# Antibody mutations against a Metamycoplasma Smr domain

The target, an Smr domain from Metamycoplasma: MFNNRLDLHGKDLNKATAAVLNKLFEFENDEYENILYIICGKGTGTLLLHVEELLEESNYKYYYDDKLSGFVISK

The starting Fv (heavy chain H: and light chain L:, each numbered sequentially): VH: QITLKESGPTLVKPTQTLTLTCTVSGFSLTKRSVHWIRQPPGKALEWLGVIGLHGITFYNAAFMSRLTITKDNSKNQVVLTMNNMDPVDTATYYCARPSDEFFALLYWGQGTLVTVSS VL: DIQMTQSPSSLSASVGDRVTITCKASQDINIYLAWYQQKPGKAPKLLIYDATSRHTGVPDRFSGSGYGTDFTFTISSLQPEDIATYFCQQHYAYPLTFGQGTKLEIK

In silico complex, binder last:
Amino acid sequence: MFNNRLDLHGKDLNKATAAVLNKLFEFENDEYENILYIICGKGTGTLLLHVEELLEESNYKYYYDDKLSGFVISK
Amino acid sequence: QITLKESGPTLVKPTQTLTLTCTVSGFSLTKRSVHWIRQPPGKALEWLGVIGLHGITFYNAAFMSRLTITKDNSKNQVVLTMNNMDPVDTATYYCARPSDEFFALLYWGQGTLVTVSS
Amino acid sequence: DIQMTQSPSSLSASVGDRVTITCKASQDINIYLAWYQQKPGKAPKLLIYDATSRHTGVPDRFSGSGYGTDFTFTISSLQPEDIATYFCQQHYAYPLTFGQGTKLEIK
């Protein structure tokens, strides 16, 4: 079952990059979920801005959600 | 080709507000973050802050009470505003952005020296 | 904040010498360390990113190693044009922080 949430809290930047790219690939191929949540967590702004840049390079619409400390991605 | 260029006053008086503009070319401010860094003469570089694609900012806590970074995507400009300048703020101010492929700051402006003196 | 402690603060060496500069982070920064060269009046120039990766166009005499908290920058055979200040910078967390630099001179 596709999990539409990715929690990056505590991941280093390279592992987070790999996790985001893999999750976006799974999201692309899933027929049921139209919304993906990527949680970056508080504490490391470098992770948040890095994920923002990865999402900007994707074909998906996204926005930052402060309560989530992360991003909401839609098809 | 990617360029960044700092502009603004080179001399300010103590207590005045500094405003510096980073004008970028060869990339879009909707695609990349821009950082401000300064270097007092003969001293280490100090990171001031960053503005992200959608205007999220992070500031160095040491400057946070008097520092604002804004941008205008259509003008390709990132603006640093620093209130209550003091002679210890004399430094060369740089804007910089990371590489497209790794996290390190790759592209730097030439820097602008700002002297704070009566 | 992550403190970067760099040593030595200055270094004098002869052309052809192997030069080694160290950088220690106050906490684990994984591989997210860069090395820069800065010549007087110029902006920093990136040499090494992700602790060990040489940026495009950087001569192979420049190298980096390390992981976690202890990092080393090496010039295998010093050239006259290598006179500069060298410094490390961590890119693990904000605020980004820099070593205070190593001023390198040729004897």

Every structure and every effect on binding described here is computed, not measured.

## Trial 1

Problem: The starting design is the first reference, meaning the best design so far. What do H:K31A in CDR-H1 and H:V50M in CDR-H2 do to it?

Solution: The modelled interface deteriorates sharply, leaving no reliable pose. Alanine cannot keep the salt bridge between H:Lys31 and target Glu56, and the longer methionine may crowd target Leu49, where H:Val50 packs. Either could be responsible, and neither is kept.

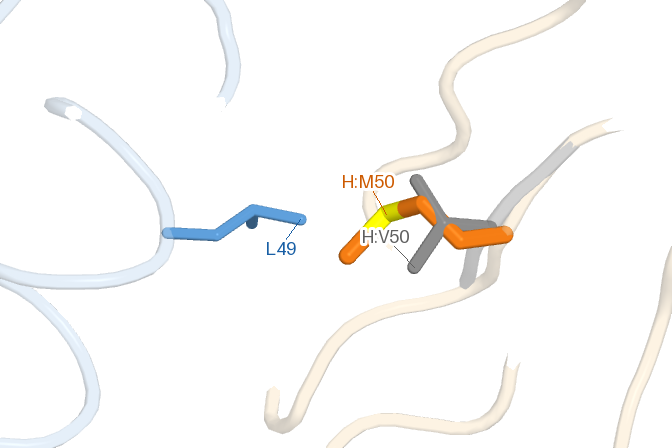
H:V50M near target Leu49, overlaid on the reference pose, with the old side chain gray, the new one orange and the target blue. Only one of the repeated predictions is pictured each time, with dashes for its possible hydrogen bonds; the text goes by what most predictions agree on, which may be fewer bonds.

## Trial 2

Problem: What follows from H:G52A in CDR-H2 together with L:Y32W in CDR-L1?

Solution: Predicted affinity falls steeply, and the reference stands. L:Tyr32 hydrogen-bonds to target Asp12, Asn14 and the backbone of Leu13 and Asn14. Tryptophan is larger and lacks the hydroxyl, so it probably disrupts this network. H:Gly52, which grazes target Leu49 and Glu52, may also lack room for a methyl group. The variant cannot be placed firmly enough to tell.

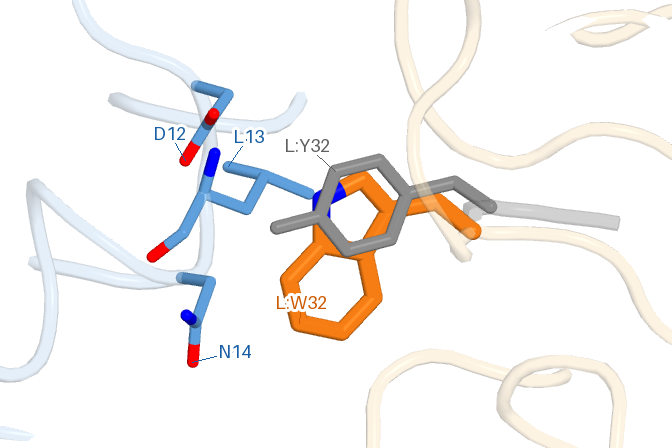
L:Y32W beside target Asp12, Leu13 and Asn14.

## Trial 3

Problem: How does the design respond to H:F103W in CDR-H3 and L:L96R in CDR-L3?

Solution: The modelled interface deteriorates greatly, and both mutations are dropped. H:Phe103 rests against target Leu13 and His50, where tryptophan may be too bulky. L:Leu96 has no consistent target contact, but arginine could bring a poorly compensated charge close to the interface. Without a dependable pose, both explanations remain inferences.

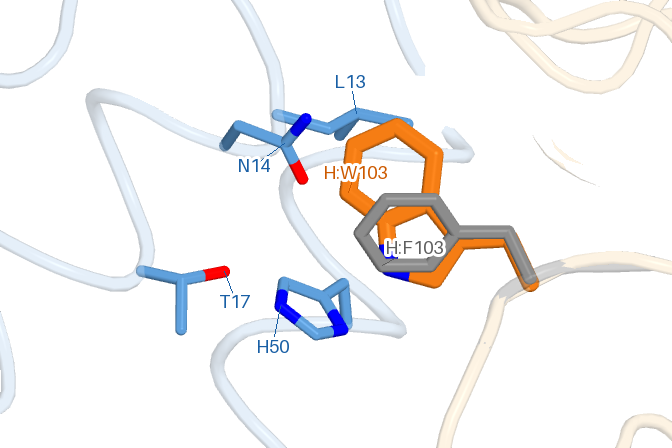
H:F103W overlaid on the reference pose, with target Leu13, Asn14, Thr17 and His50.

## Trial 4

Problem: What is the effect of L:N30S in CDR-L1 with L:L96Y in CDR-L3?

Solution: Predicted affinity rises, and this variant becomes the reference. L:Asn30 only brushes target Asp12, whereas serine hydrogen-bonds to it, a hydroxyl being a good partner for a carboxylate. L:Tyr96 reaches target Thr46 and packs against it, which the shorter leucine does not. Either contact, or both, could account for the gain.

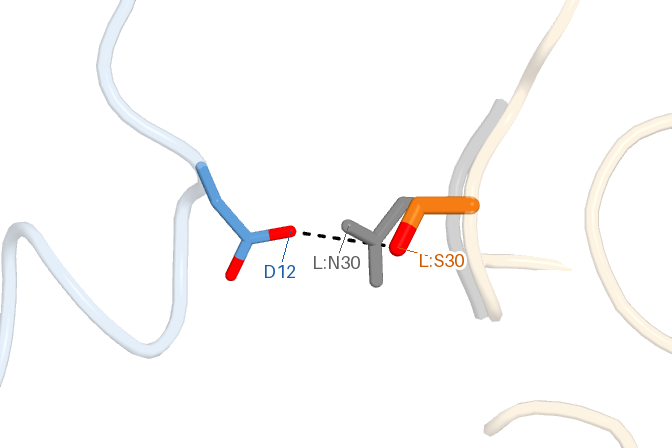
L:N30S beside target Asp12.

## Trial 5

Problem: What happens with H:K31H in CDR-H1 and L:S30E in CDR-L1?

Solution: A large fall in predicted affinity leaves the reference in place. The variant has no trustworthy pose, but charge suggests why it suffers. Histidine, mostly neutral, is a poor substitute for H:Lys31 in the salt bridge to target Glu56. Glutamate replaces the hydrogen-bond donor of L:Ser30 with a charge likely to repel target Asp12.

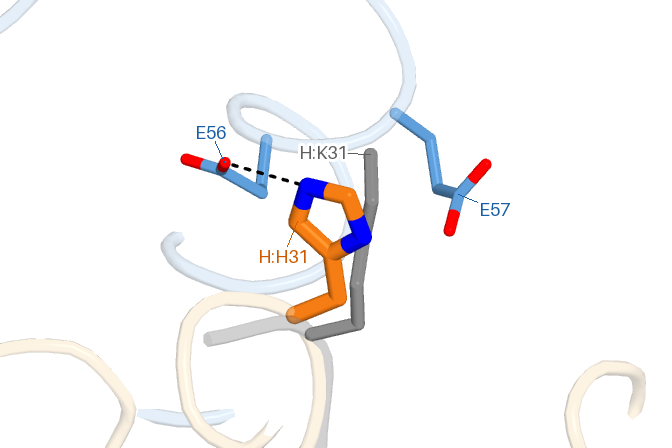
H:K31H with target Glu56 and Glu57.

## Trial 6

Problem: How do H:G52H in CDR-H2 and L:Y96G in CDR-L3 fare together?

Solution: The modelled interface deteriorates severely, with no well-defined arrangement, so neither is retained. Histidine adds a ring where H:Gly52 lies close to target Leu49 and Glu52, while glycine removes the packing of L:Tyr96 against target Thr46. A shortage of space at H:Gly52 would also fit trial 2, although neither trial isolates that position.

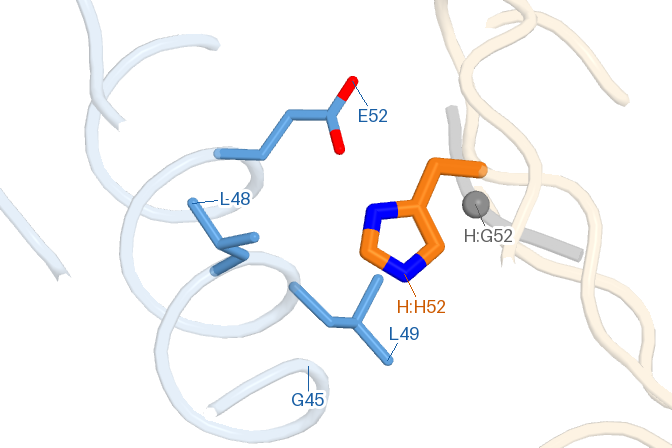
H:G52H with target Gly45, Leu48, Leu49 and Glu52.

## Trial 7

Problem: What comes of combining H:F58E in CDR-H2 with L:H91Y in CDR-L3?

Solution: Predicted affinity falls far below that of the reference, which stays. H:Phe58 covers target Gly45 and Leu49, a nonpolar patch that should suit a carboxylate poorly. L:His91 only skims target Leu13, so it has less to lose. The variant's placement is uncertain, and this trial alone cannot separate the mutations.

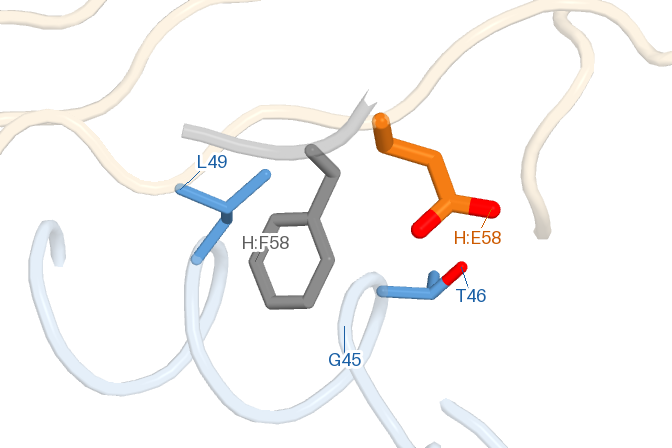
H:F58E with target Gly45, Thr46 and Leu49.

## Trial 8

Problem: What do H:F103L in CDR-H3 and L:I31S in CDR-L1 do to the prediction?

Solution: The modelled interface deteriorates, and the pair is set aside. H:Leu103 still packs against target Leu13 and His50, though perhaps less fully than a flat aromatic ring. L:Ser31 loses the faint contact that isoleucine makes with target Asn14. Reduced packing at either site could explain the result.

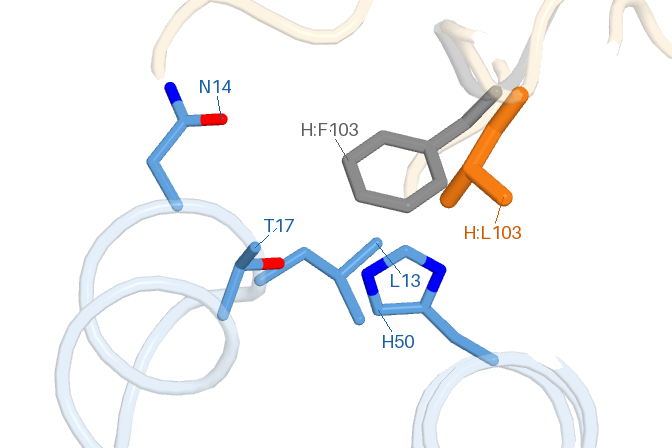
H:F103L among target Leu13, Asn14, Thr17 and His50.

## Trial 9

Problem: What results when H:L53I in CDR-H2 accompanies L:H91Y in CDR-L3?

Solution: The modelled interface improves, and both mutations enter the reference. H:Ile53 packs against target Glu52, Glu53 and Glu56 as leucine does, but without the backbone hydrogen bond to Glu52. L:Tyr91 lightly touches target Thr46 as well as Leu13, and H:Ile56 loses its packing against target Tyr64. These contacts do not readily explain the gain. Since L:H91Y is tolerated here, H:F58E is the likelier cause of the loss in trial 7.

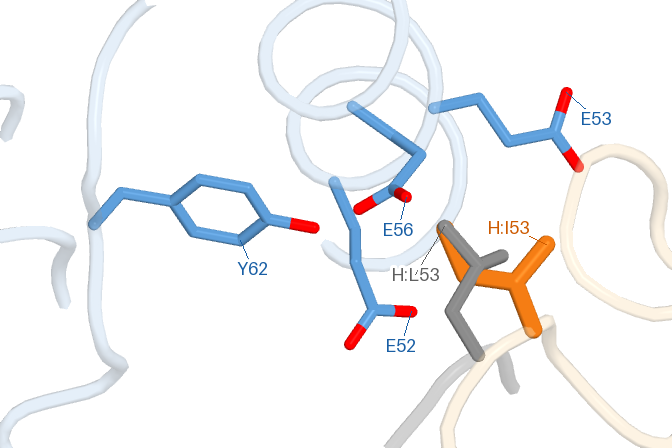
H:L53I with target Glu52, Glu53, Glu56 and Tyr62.

## Trial 10

Problem: How does the design fare with H:R32H in CDR-H1 and H:P98K in CDR-H3?

Solution: Predicted affinity is about unchanged, and the reference is retained. The salt bridge from H:Arg32 to target Glu57 disappears, and histidine merely grazes target Glu53. Meanwhile H:Lys98 forms a salt bridge to that same Glu53, where proline has no steady contact. One ion pair plausibly offsets the other along this acidic helix.

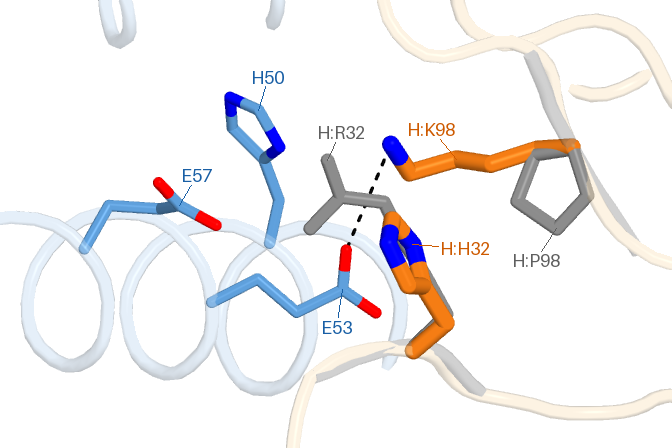
H:R32H and H:P98K with target His50, Glu53 and Glu57.

## Trial 11

Problem: What does L:A93S in CDR-L3 do on its own?

Solution: The modelled interface holds roughly level, so alanine stays. L:Ala93 packs against target Thr44, whereas serine makes only glancing contact with target Thr46. The added hydroxyl finds no hydrogen-bond partner on the target, and either small side chain seems acceptable.

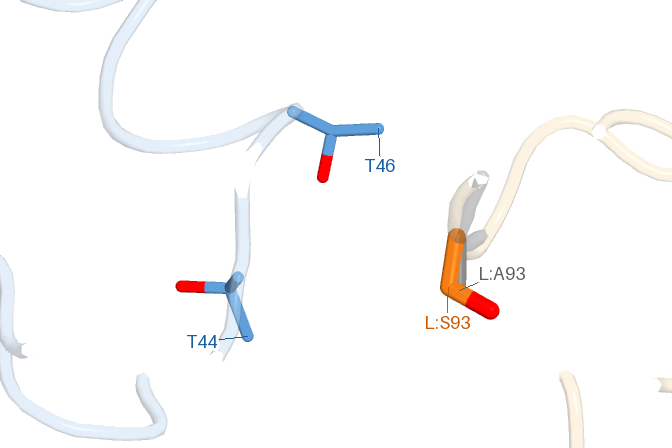
L:A93S beside target Thr44 and Thr46.

## Trial 12

Problem: What is the effect of L:Y92L alone, also in CDR-L3?

Solution: Predicted affinity rises, making this variant the reference. Tyrosine and leucine both hydrogen-bond to target Thr46 through their backbone, so the contacts do not explain the difference. The gain does belong to this mutation, perhaps because leucine better suits the loop's conformation.

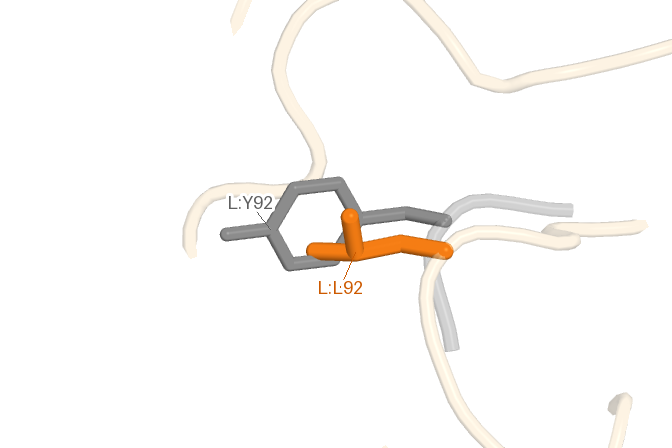
L:Y92L, with no target residue near enough to be drawn.

## Trial 13

Problem: What follows from H:H54R in CDR-H2 with L:L92G in CDR-L3?

Solution: The modelled interface deteriorates drastically, and neither mutation is carried forward. H:His54 packs against target Glu52 and Tyr62 and hydrogen-bonds to the latter, a fit arginine may not reproduce despite its complementary charge. Glycine could loosen the loop that presents the L:Leu92 backbone to target Thr46. No credible pose emerges to test either idea.

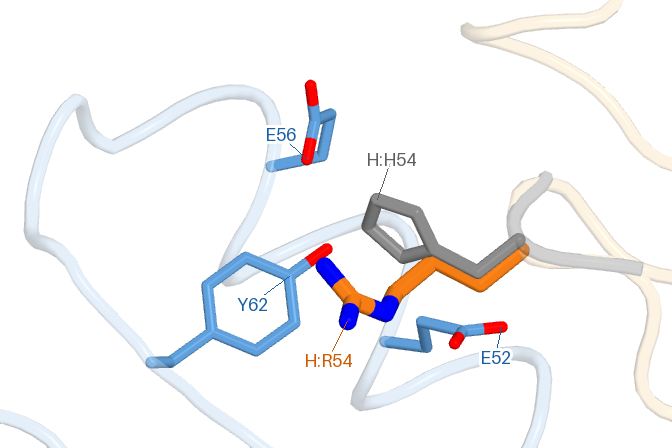
H:H54R with target Glu52, Glu56 and Tyr62.

## Trial 14

Problem: How do H:F103N in CDR-H3 and L:S30Y in CDR-L1 affect the design?

Solution: Predicted affinity falls heavily, the pose becomes uncertain, and the reference stands. Small, polar asparagine probably cannot replace the packing of H:Phe103 against target Leu13 and His50. L:Ser30 by now only brushes target Asp12, but tyrosine may be too large there. Every replacement tried for H:Phe103 accompanies a loss, though always alongside another mutation.

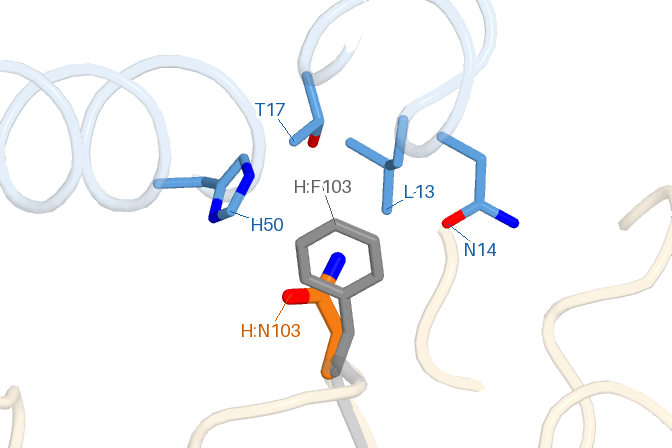
H:F103N overlaid on the reference pose, with target Leu13, Asn14, Thr17 and His50.

## Trial 15

Problem: What happens with H:I53Y in CDR-H2 and L:Y96F in CDR-L3?

Solution: The modelled interface deteriorates sharply, and both are discarded. Tyrosine may not fit where H:Ile53 lies against target Glu52, Glu53 and Glu56. L:Tyr96 now has only marginal contact with target Thr46, yet its hydroxyl could matter to the local structure. The variant has no dependable pose, and the cause remains open.

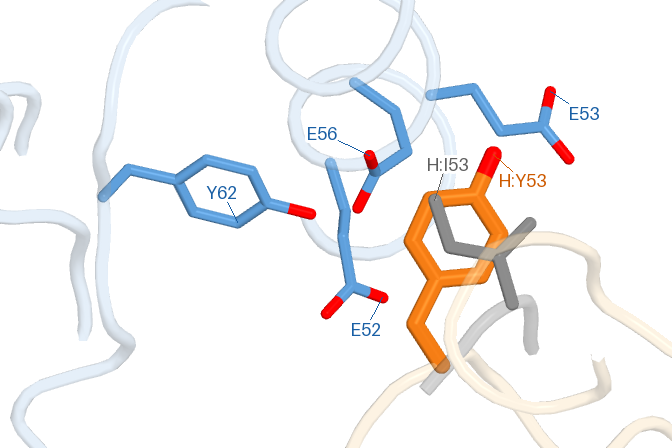
H:I53Y with target Glu52, Glu53, Glu56 and Tyr62.

## What this target wants from a binder

The best design overall comes from trial 12: VH: QITLKESGPTLVKPTQTLTLTCTVSGFSLTKRSVHWIRQPPGKALEWLGVIGIHGITFYNAAFMSRLTITKDNSKNQVVLTMNNMDPVDTATYYCARPSDEFFALLYWGQGTLVTVSS VL: DIQMTQSPSSLSASVGDRVTITCKASQDISIYLAWYQQKPGKAPKLLIYDATSRHTGVPDRFSGSGYGTDFTFTISSLQPEDIATYFCQQYLAYPYTFGQGTKLEIK

It carries H:L53I, L:N30S, L:H91Y, L:Y92L and L:L96Y. Its modelled interface is much improved over the start and is predicted with moderate confidence.

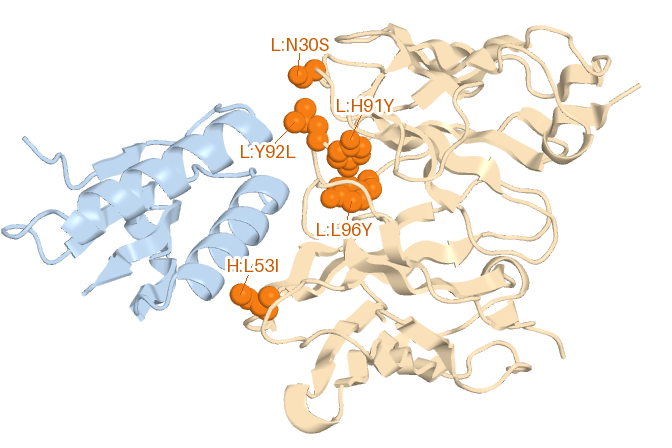
The final complex, with the target pale blue, the binder pale orange and side chains that differ from the start as orange spheres.

The predictions favor nonpolar and aromatic cover for target Leu49, supplied by H:Val50, H:Ile56, H:Phe58 and L:Tyr94. They also favor H:Phe103 against target Leu13 and His50, and the hydrogen-bonding L:Tyr32 beside target Asp12, Leu13 and Asn14.

Along the target's acidic helix, they favor aliphatic packing from H:Ile53, hydrogen bonding from H:Ser33 to Glu53, and a positive charge such as H:Arg32 opposite Glu57. Nearby, H:His54 offers a polar ring to target Tyr62.

In the light chain, leucine is preferred to tyrosine at L:92, whose backbone bonds to target Thr46, and this is the only gain traced to a single mutation. L:Ser30 with L:Tyr96, and H:Ile53 with L:Tyr91, are supported as pairs.

The predictions suggest avoiding added bulk at H:Gly52 or H:Ile53, acidic residues facing target Asp12 or Leu49, and replacement of H:His54, H:Phe103 or L:Tyr32. Each of these cautions is inferred from paired mutations.